# Editing an antibody Fv against a molybdopterin synthase subunit

## The starting design and how it sits

The target is the sulfur carrier subunit of a bacterial molybdopterin synthase, and the binder is an antibody Fv. Every structure and binding effect here is computed, not measured.

Target: MNVHVRLFATLSAYLPQPADGDSLTLVLDEGATVGQVMQLLQIPEDFPCLTVVNGRDAGPERVLADADVLTMFPPLAGGA

Starting design: VH: DVQLQESGPSLVKPSQTLSLTCSVTGDSISSRYWSWIRKFPGNRLEYMGYVDSSGKAYYNPSLKSRISITRDTSKNQYYLDLNSVTTEDTATYYCANAFLEYWGQGTLVTVSA VL: DIVLTQSPATLSVTPGNSVSLSCRASQSVSNFLHWYQQKSHESPRLLIKFASTLESGIPSRFSGSGSGTDFTLSINSVETEDFGMYFCQQAYDAPVTFGGGTKLEIK

In silico complex, binder last:
Amino acid sequence: MNVHVRLFATLSAYLPQPADGDSLTLVLDEGATVGQVMQLLQIPEDFPCLTVVNGRDAGPERVLADADVLTMFPPLAGGA
Amino acid sequence: DVQLQESGPSLVKPSQTLSLTCSVTGDSISSRYWSWIRKFPGNRLEYMGYVDSSGKAYYNPSLKSRISITRDTSKNQYYLDLNSVTTEDTATYYCANAFLEYWGQGTLVTVSA
Amino acid sequence: DIVLTQSPATLSVTPGNSVSLSCRASQSVSNFLHWYQQKSHESPRLLIKFASTLESGIPSRFSGSGSGTDFTLSINSVETEDFGMYFCQQAYDAPVTFGGGTKLEIK
């Protein structure tokens, strides 16, 4: 399945090259989660990203579907 | 439609803990990121922190270790605790989603002897 | 922290006229700047997201422009319900910060 991923602000440093600005399309196995995408992009698992799927807030356990748009933001506040 | 409502005391004495509740309707709190914001006299806004979908909280460094944000998914509520308050913590406190799209009505908390 | 400086602090306008409100960031925030309205005795309302995208349900007389450090909120033909406070907010780097606000009041 295809998922469109957008990495906003300072997170764009995790985009592999070449990339289309701040985004890429990933081909994933069915049942893939937001957390698994983070692992694929080598974003540290303890990095406090905020994630949005199709305009709605979502956690790392959210299961993705074909043509989903996953947007990721850096932290809005300090660390835990 | 998502709706948020703050509740708690309107008056807190210095050195005490300020404790507020946000009640959420129209969505499950476990599926979104939720925040607390305050507005001081003089219209200065401060983003206090937020809690993620797993219940982990992230805080503005300006509040150091005085702040705690927790949640109860069975009640669809999340909470603010601010320890060791002073008169400088007098503000209107708002709950909102972390991206600040949906806001509660706000509750004025006065810290006074 | 990223400082947002709004000007003017107060803007007096006759209904029907147009206005522009300024927000300047202490460093680039790209387009990660949002605008809010807060009327007396109400909570803030999101007007503009990502510098220029109008939030659903917001009248088209509101518009936003700018990127980087200099941003503008424009209100075309101000209506009586538009009076109140306006805040900019950045979401580029933690912590989220707000401007000091511009009060829009009747002339």

Numbering is sequential along each chain, and binder residues are marked VH or VL.

VH Y33, Y50 and F99 gather around target L50. VH Y47 and VL A94 and V96 meet the target's tail along P75, L76 and A77, while VL F32, F50 and Y92 cover target F8, A9 and F73. VH D27 forms a salt bridge with target R56. This design is the first running best.

## VH R32->G/S53->Y/Y58->N

Q: VH R32 rests on target D57 near the like-charged R56, VH S53 grazes target A58 through E61, and VH Y58 meets target P48 and A80. Does this variant bind less well than the running best?

A: Yes, it is predicted to bind less well. No reliable pose emerges, so the cause is unclear, and the edits are dropped.

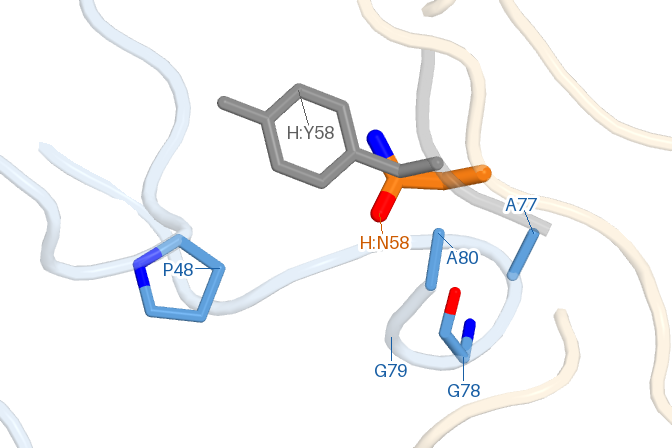
VH Y58->N beside target P48 and A77 through A80, with the old side chain gray, the new one orange and the target blue. Throughout, dashed lines are the polar contacts of just the one model drawn; only those that persist from model to model count as bonds in the text.

## VH Y33->I/S53->V and VL V96->T

Q: VH Y33 touches target L50 and D57 and hydrogen-bonds to T51, D57 and A58. VH S53 grazes target A58 through E61, and VL V96 holds target L76 by packing and a backbone hydrogen bond. What happens to binding with these edits?

A: Predicted binding improves greatly, and this becomes the running best. VH I33 keeps the packing and the backbone bond to target D57 but gives up the other bonds. VL T96 holds target L76 as before. VH V53 now nestles against target D57 and A58, so a compact branched side chain may fit well there, though no edit can be credited alone.

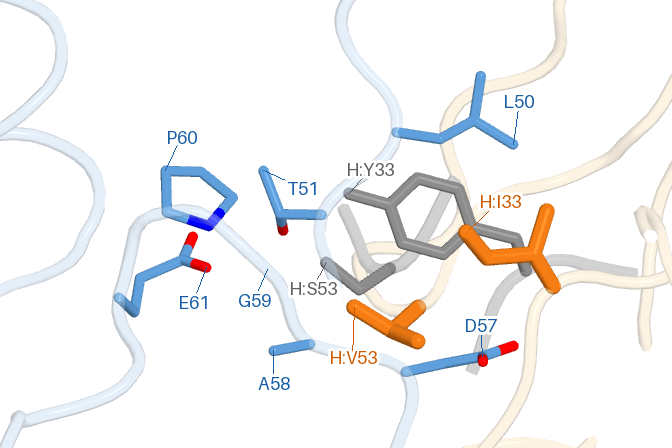
VH Y33->I/S53->V with target L50, T51 and D57 through E61.

## VH S31->Y/Y58->L and VL Y92->V

Q: VH S31 brushes target D57, VH Y58 meets target P48, G79 and A80, and VL Y92 covers target A9 and T10. Would these swaps be an upgrade?

A: No, a large predicted downgrade, and they are discarded. The model finds no convincing pose. Losing the ring over target A9 is one possible cause among several.

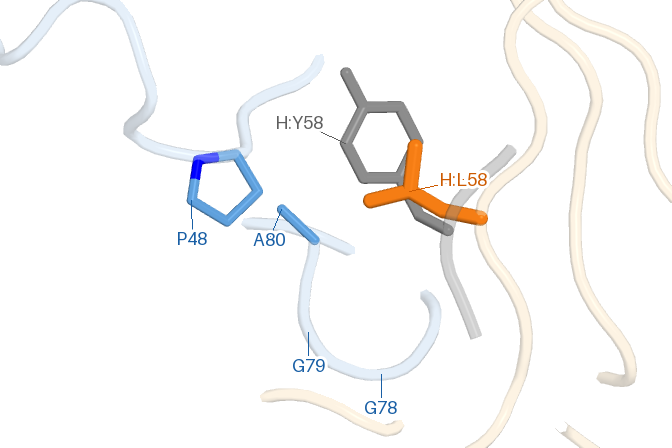
VH Y58->L with target P48, G78, G79 and A80.

## VH S31->A and VL D93->K/T96->L

Q: VH S31 and VL D93 lightly touch target D57 and T10, respectively, while VL T96 packs and hydrogen-bonds with target L76. Would these edits mature affinity?

A: No, predicted affinity erodes sharply, and the running best stays. VL L96 only skims target L76 and loses the backbone bond, VL K93 has no lasting contact, and VH A31 brushes target R56. The bond from VH Y59 to target G78 also goes, although VH Y50 gains one to L76. The longer leucine may displace the tail.

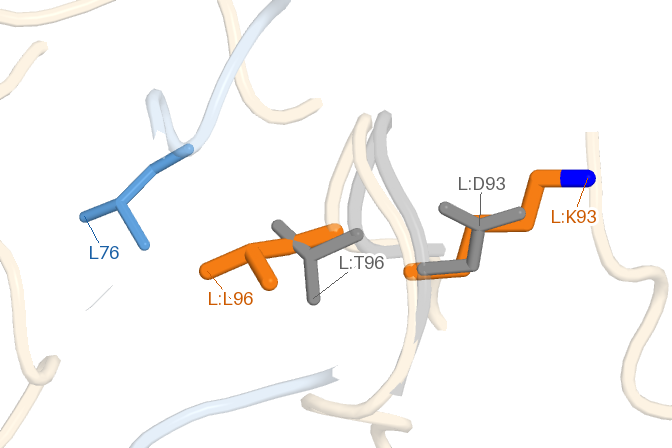
VL D93->K/T96->L with target L76, the old binder laid onto the new pose.

## VH V53->I and VL A94->W

Q: VH V53 sits against target D57 and A58, and VL A94 against target P75. Up, down or flat: where does binding go?

A: Far down in the prediction, so neither edit is kept. No dependable pose is found. Both edits add bulk at existing contacts, which suggests crowding, especially from the tryptophan.

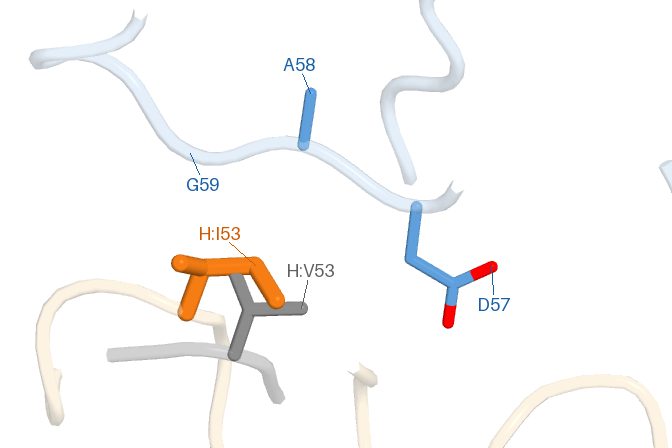
VH V53->I with target D57, A58 and G59.

## VL S52->D/A91->D

Q: VL S52 has no regular target contact, and VL A91 just reaches target A9, P74 and L76. What is the effect on binding?

A: Negative, as modelled, and the variant is set aside. VL D52 stays clear of the target, while VL D91 presses on target L76. VL T96 trades its packing on that leucine for another hydrogen bond, and VH Y59 loses its bond to target G78. A carboxylate is probably a poor neighbor for leucine, since burying charge is costly.

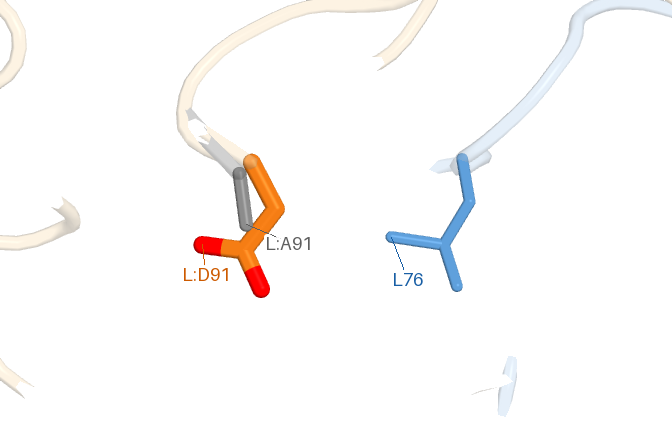
VL A91->D with target L76.

## VH Y50->S/F99->K and VL Y92->N

Q: VH Y50 covers target L50, L76 and A77, VH F99 touches target L50, V52, F73 and L76, and VL Y92 covers target A9 and T10. Does this variant bind less well than the running best?

A: Yes, far less well by prediction, and it is dropped. No trustworthy pose remains. Three rings give way to polar groups, one of them charged, which likely suits this greasy surface badly.

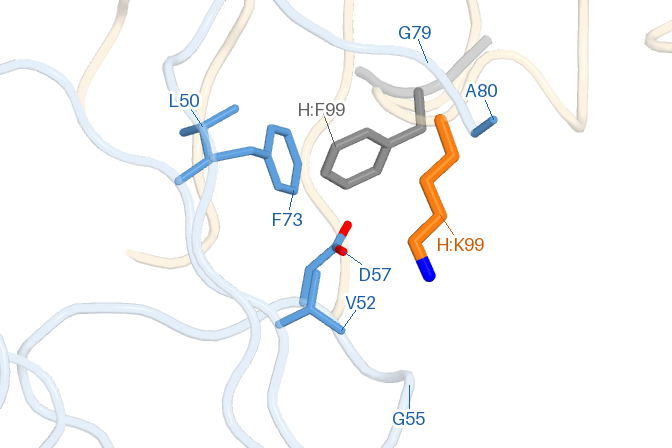
VH F99->K with target L50, V52, G55, D57, F73, G79 and A80.

## VH Y50->V and VL T96->N

Q: VH Y50 spans target L50, L76 and A77, and VL T96 grips target L76. What happens to binding when both change?

A: Predicted binding deteriorates greatly, so the running best stands. The model cannot place the binder with confidence. Both edits alter neighbors of target L76, and may together undo its seat.

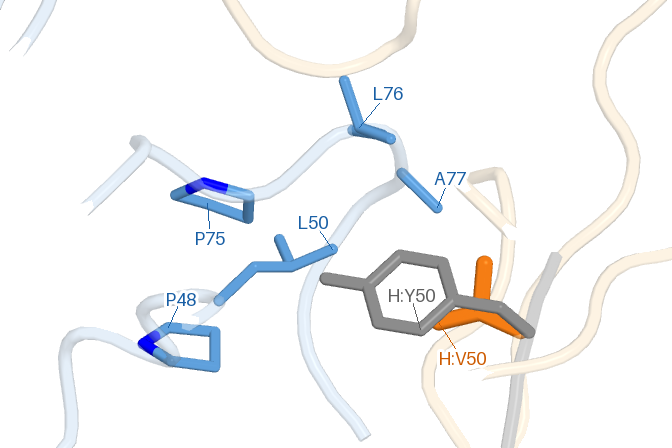
VH Y50->V with target P48, L50 and P75 through A77, the variant laid onto the earlier design's pose.

## VH S31->G/Y50->H/Y59->R

Q: VH S31 brushes target D57, VH Y50 covers target L50, L76 and A77, and VH Y59 makes backbone hydrogen bonds to target G78 and G79. Suppose these edits go in: is that an upgrade?

A: No, a steep predicted downgrade, with no credible pose and nothing kept. Histidine is smaller and more polar than tyrosine and may cover the leucines poorly, but the other edits could also be responsible.

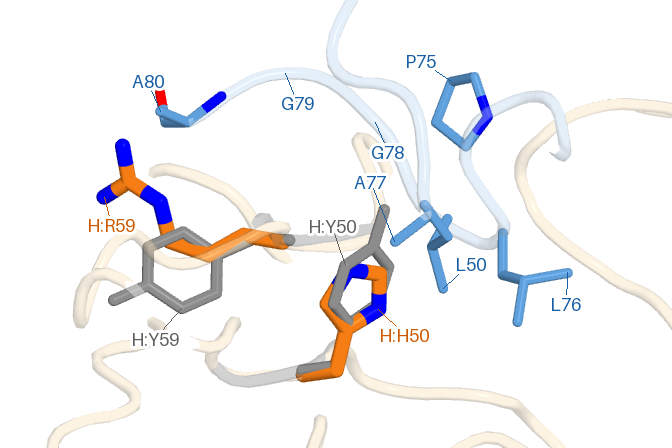
VH Y50->H/Y59->R with target L50 and P75 through A80, the variant laid onto the earlier design's pose.

## VH Y50->F and VL D93->F

Q: VH Y50 lies across target L50, L76 and A77, and VL D93 grazes target T10. Would these count as affinity-maturing edits?

A: No, computed affinity erodes, and both are dropped. VL F93 rests on target T10, and VH F50 keeps target L50 and A77 but exchanges L76 for P48. VH F99 also loses target L76, and VH Y59 its bond to G78. The tyrosine hydroxyl may help position the tail, although it is not tested alone.

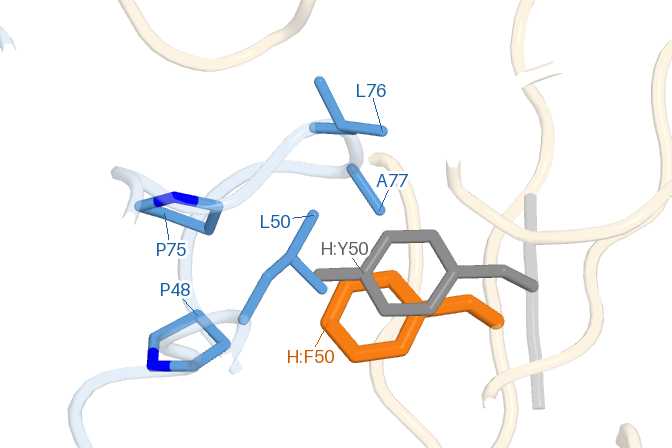
VH Y50->F with target P48, L50, P75, L76 and A77.

## VL S30->E/A91->L

Q: VL S30 makes no steady contact, and VL A91 skims target A9, P74 and L76. Is binding up, down or flat?

A: Up, in the prediction, and both edits enter the running best. VL L91 settles against target L76 while VL E30 stays off the target. VH R32 and F99 lose contact with target D57 and V52, respectively. Aspartate at VL 91 also reaches the leucine, so the nonpolar character of the contact is the likely advantage.

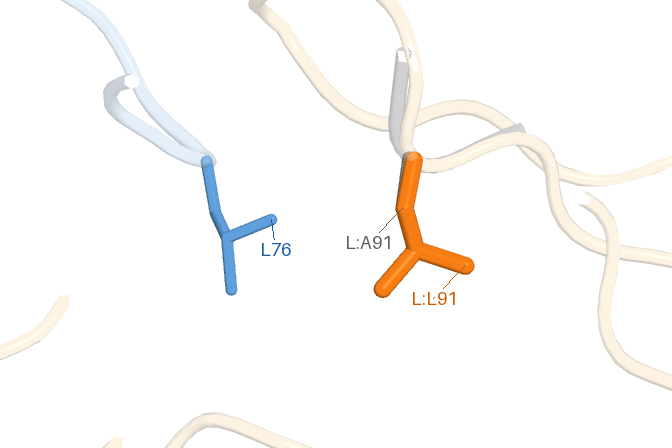
VL A91->L with target L76.

## VH K56->H and VL A94->L

Q: VH K56 just touches target A80, and VL A94 lies against target P75. What is the effect on binding?

A: Negative, strongly so in the model, and the edits are discarded. No firm pose is found. Together with the tryptophan variant, this suggests little spare room at VL 94.

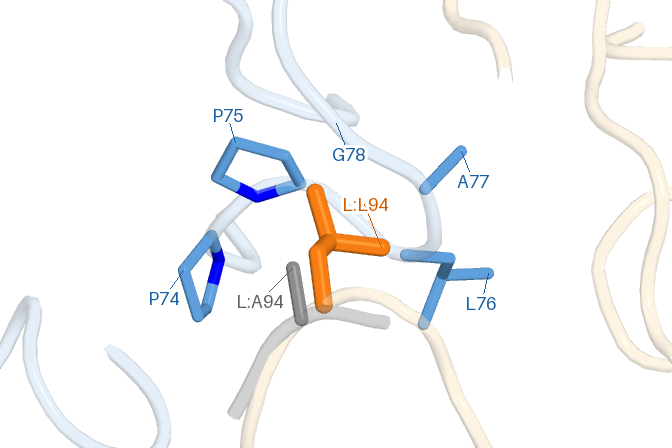
VL A94->L with target P74 through G78, the variant laid onto the earlier design's pose.

## VH I29->V/I33->A/Y58->Q

Q: VH I29 has no steady contact, VH I33 touches target L50 and D57 with a backbone bond to the latter, and VH Y58 meets target P48, G79 and A80. Does this variant bind less well than the running best?

A: No, it is predicted to bind better and becomes the running best. VH V29 stays off the target, VH A33 keeps only the backbone bond, and VH Q58 touches only target P48. VH R32 and F99 regain target D57 and V52, and VH Y50 takes over target P75 from VL A94. Trimming bulk may let these neighbors settle closer.

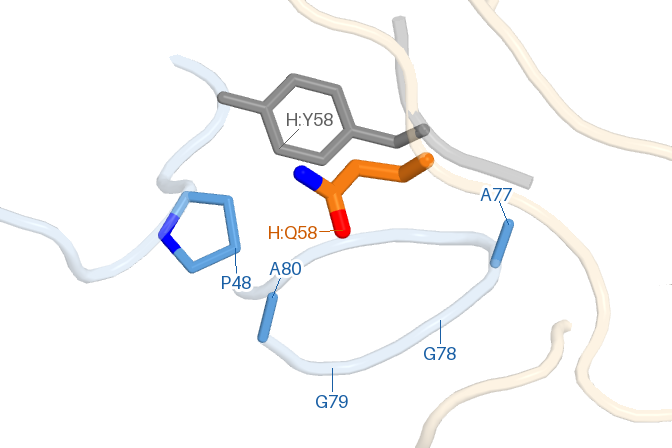
VH Y58->Q with target P48 and A77 through A80.

## VH R32->N and VL F50->L/Y92->W

Q: VH R32 rests on target D57, VL F50 on target F8 and F73, and VL Y92 on target A9 and T10. What happens to binding with these edits?

A: Predicted binding deteriorates, and the running best is unchanged. VH N32 hardly reaches target D57, VL L50 loses target F73, and VH F99 loses target V52. VL W92 keeps the tyrosine's contacts, so the two shorter side chains are the likelier cause.

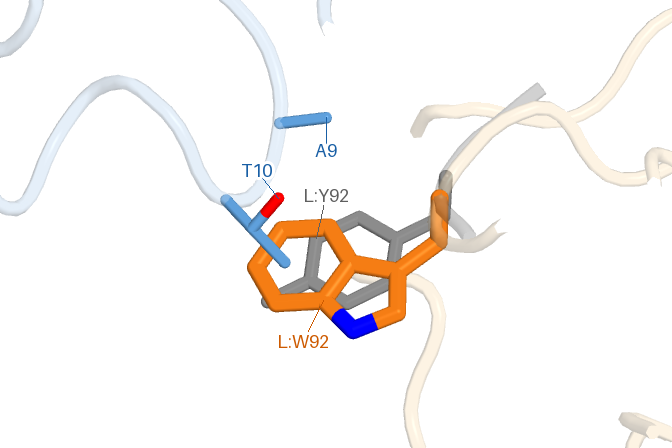
VL Y92->W with target A9 and T10.

## VH V53->L/Y59->F and VL F32->W

Q: VH V53 touches target D57 and A58, VH Y59 bonds through its backbone to target G78, and VL F32 covers target F8 and A9. Would these swaps be an upgrade?

A: No, a large predicted downgrade, and they are not kept. All three new residues retain the old contacts, which therefore do not explain the result.

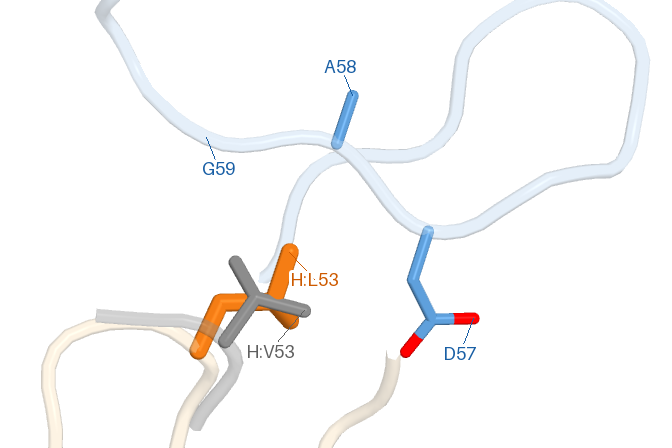
VH V53->L with target D57, A58 and G59.

## The resulting design

The overall best carries VH I29->V/Y33->A/S53->V/Y58->Q and VL S30->E/A91->L/V96->T. It is predicted to bind far better than the start, with a confidently modelled interface.

Final design: VH: DVQLQESGPSLVKPSQTLSLTCSVTGDSVSSRAWSWIRKFPGNRLEYMGYVDVSGKAQYNPSLKSRISITRDTSKNQYYLDLNSVTTEDTATYYCANAFLEYWGQGTLVTVSA VL: DIVLTQSPATLSVTPGNSVSLSCRASQSVENFLHWYQQKSHESPRLLIKFASTLESGIPSRFSGSGSGTDFTLSINSVETEDFGMYFCQQLYDAPTTFGGGTKLEIK

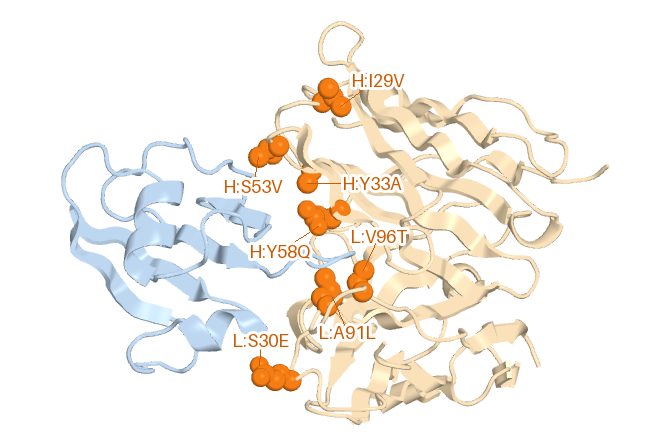
The whole final complex, target pale blue and binder pale orange, with side chains that differ from the start as orange spheres.

## What this target wants

The predictions favor a largely nonpolar seat for target L76, formed by VH Y47, Y50 and F99 with VL L91 and T96. VH Y50 and F99 also cover target L50, and the rings of VL F32, F50 and Y92 cover target F8, A9, T10 and F73. Backbone hydrogen bonds from VH 33, VH 59 and VL 96 hold target D57, G78 and L76, respectively.

Around this core, the predictions favor alanine at VH 33 and VL 94, valine at VH 53 and arginine at VH 32 beside target D57. Glutamine can replace the ring at VH 58.

They disfavor replacing VH Y50, putting charge at VH 99 or VL 91, enlarging VL 94, going beyond valine's size at VH 53, and using leucine or asparagine at VL 96. Because every variant combines edits, each preference remains an inference.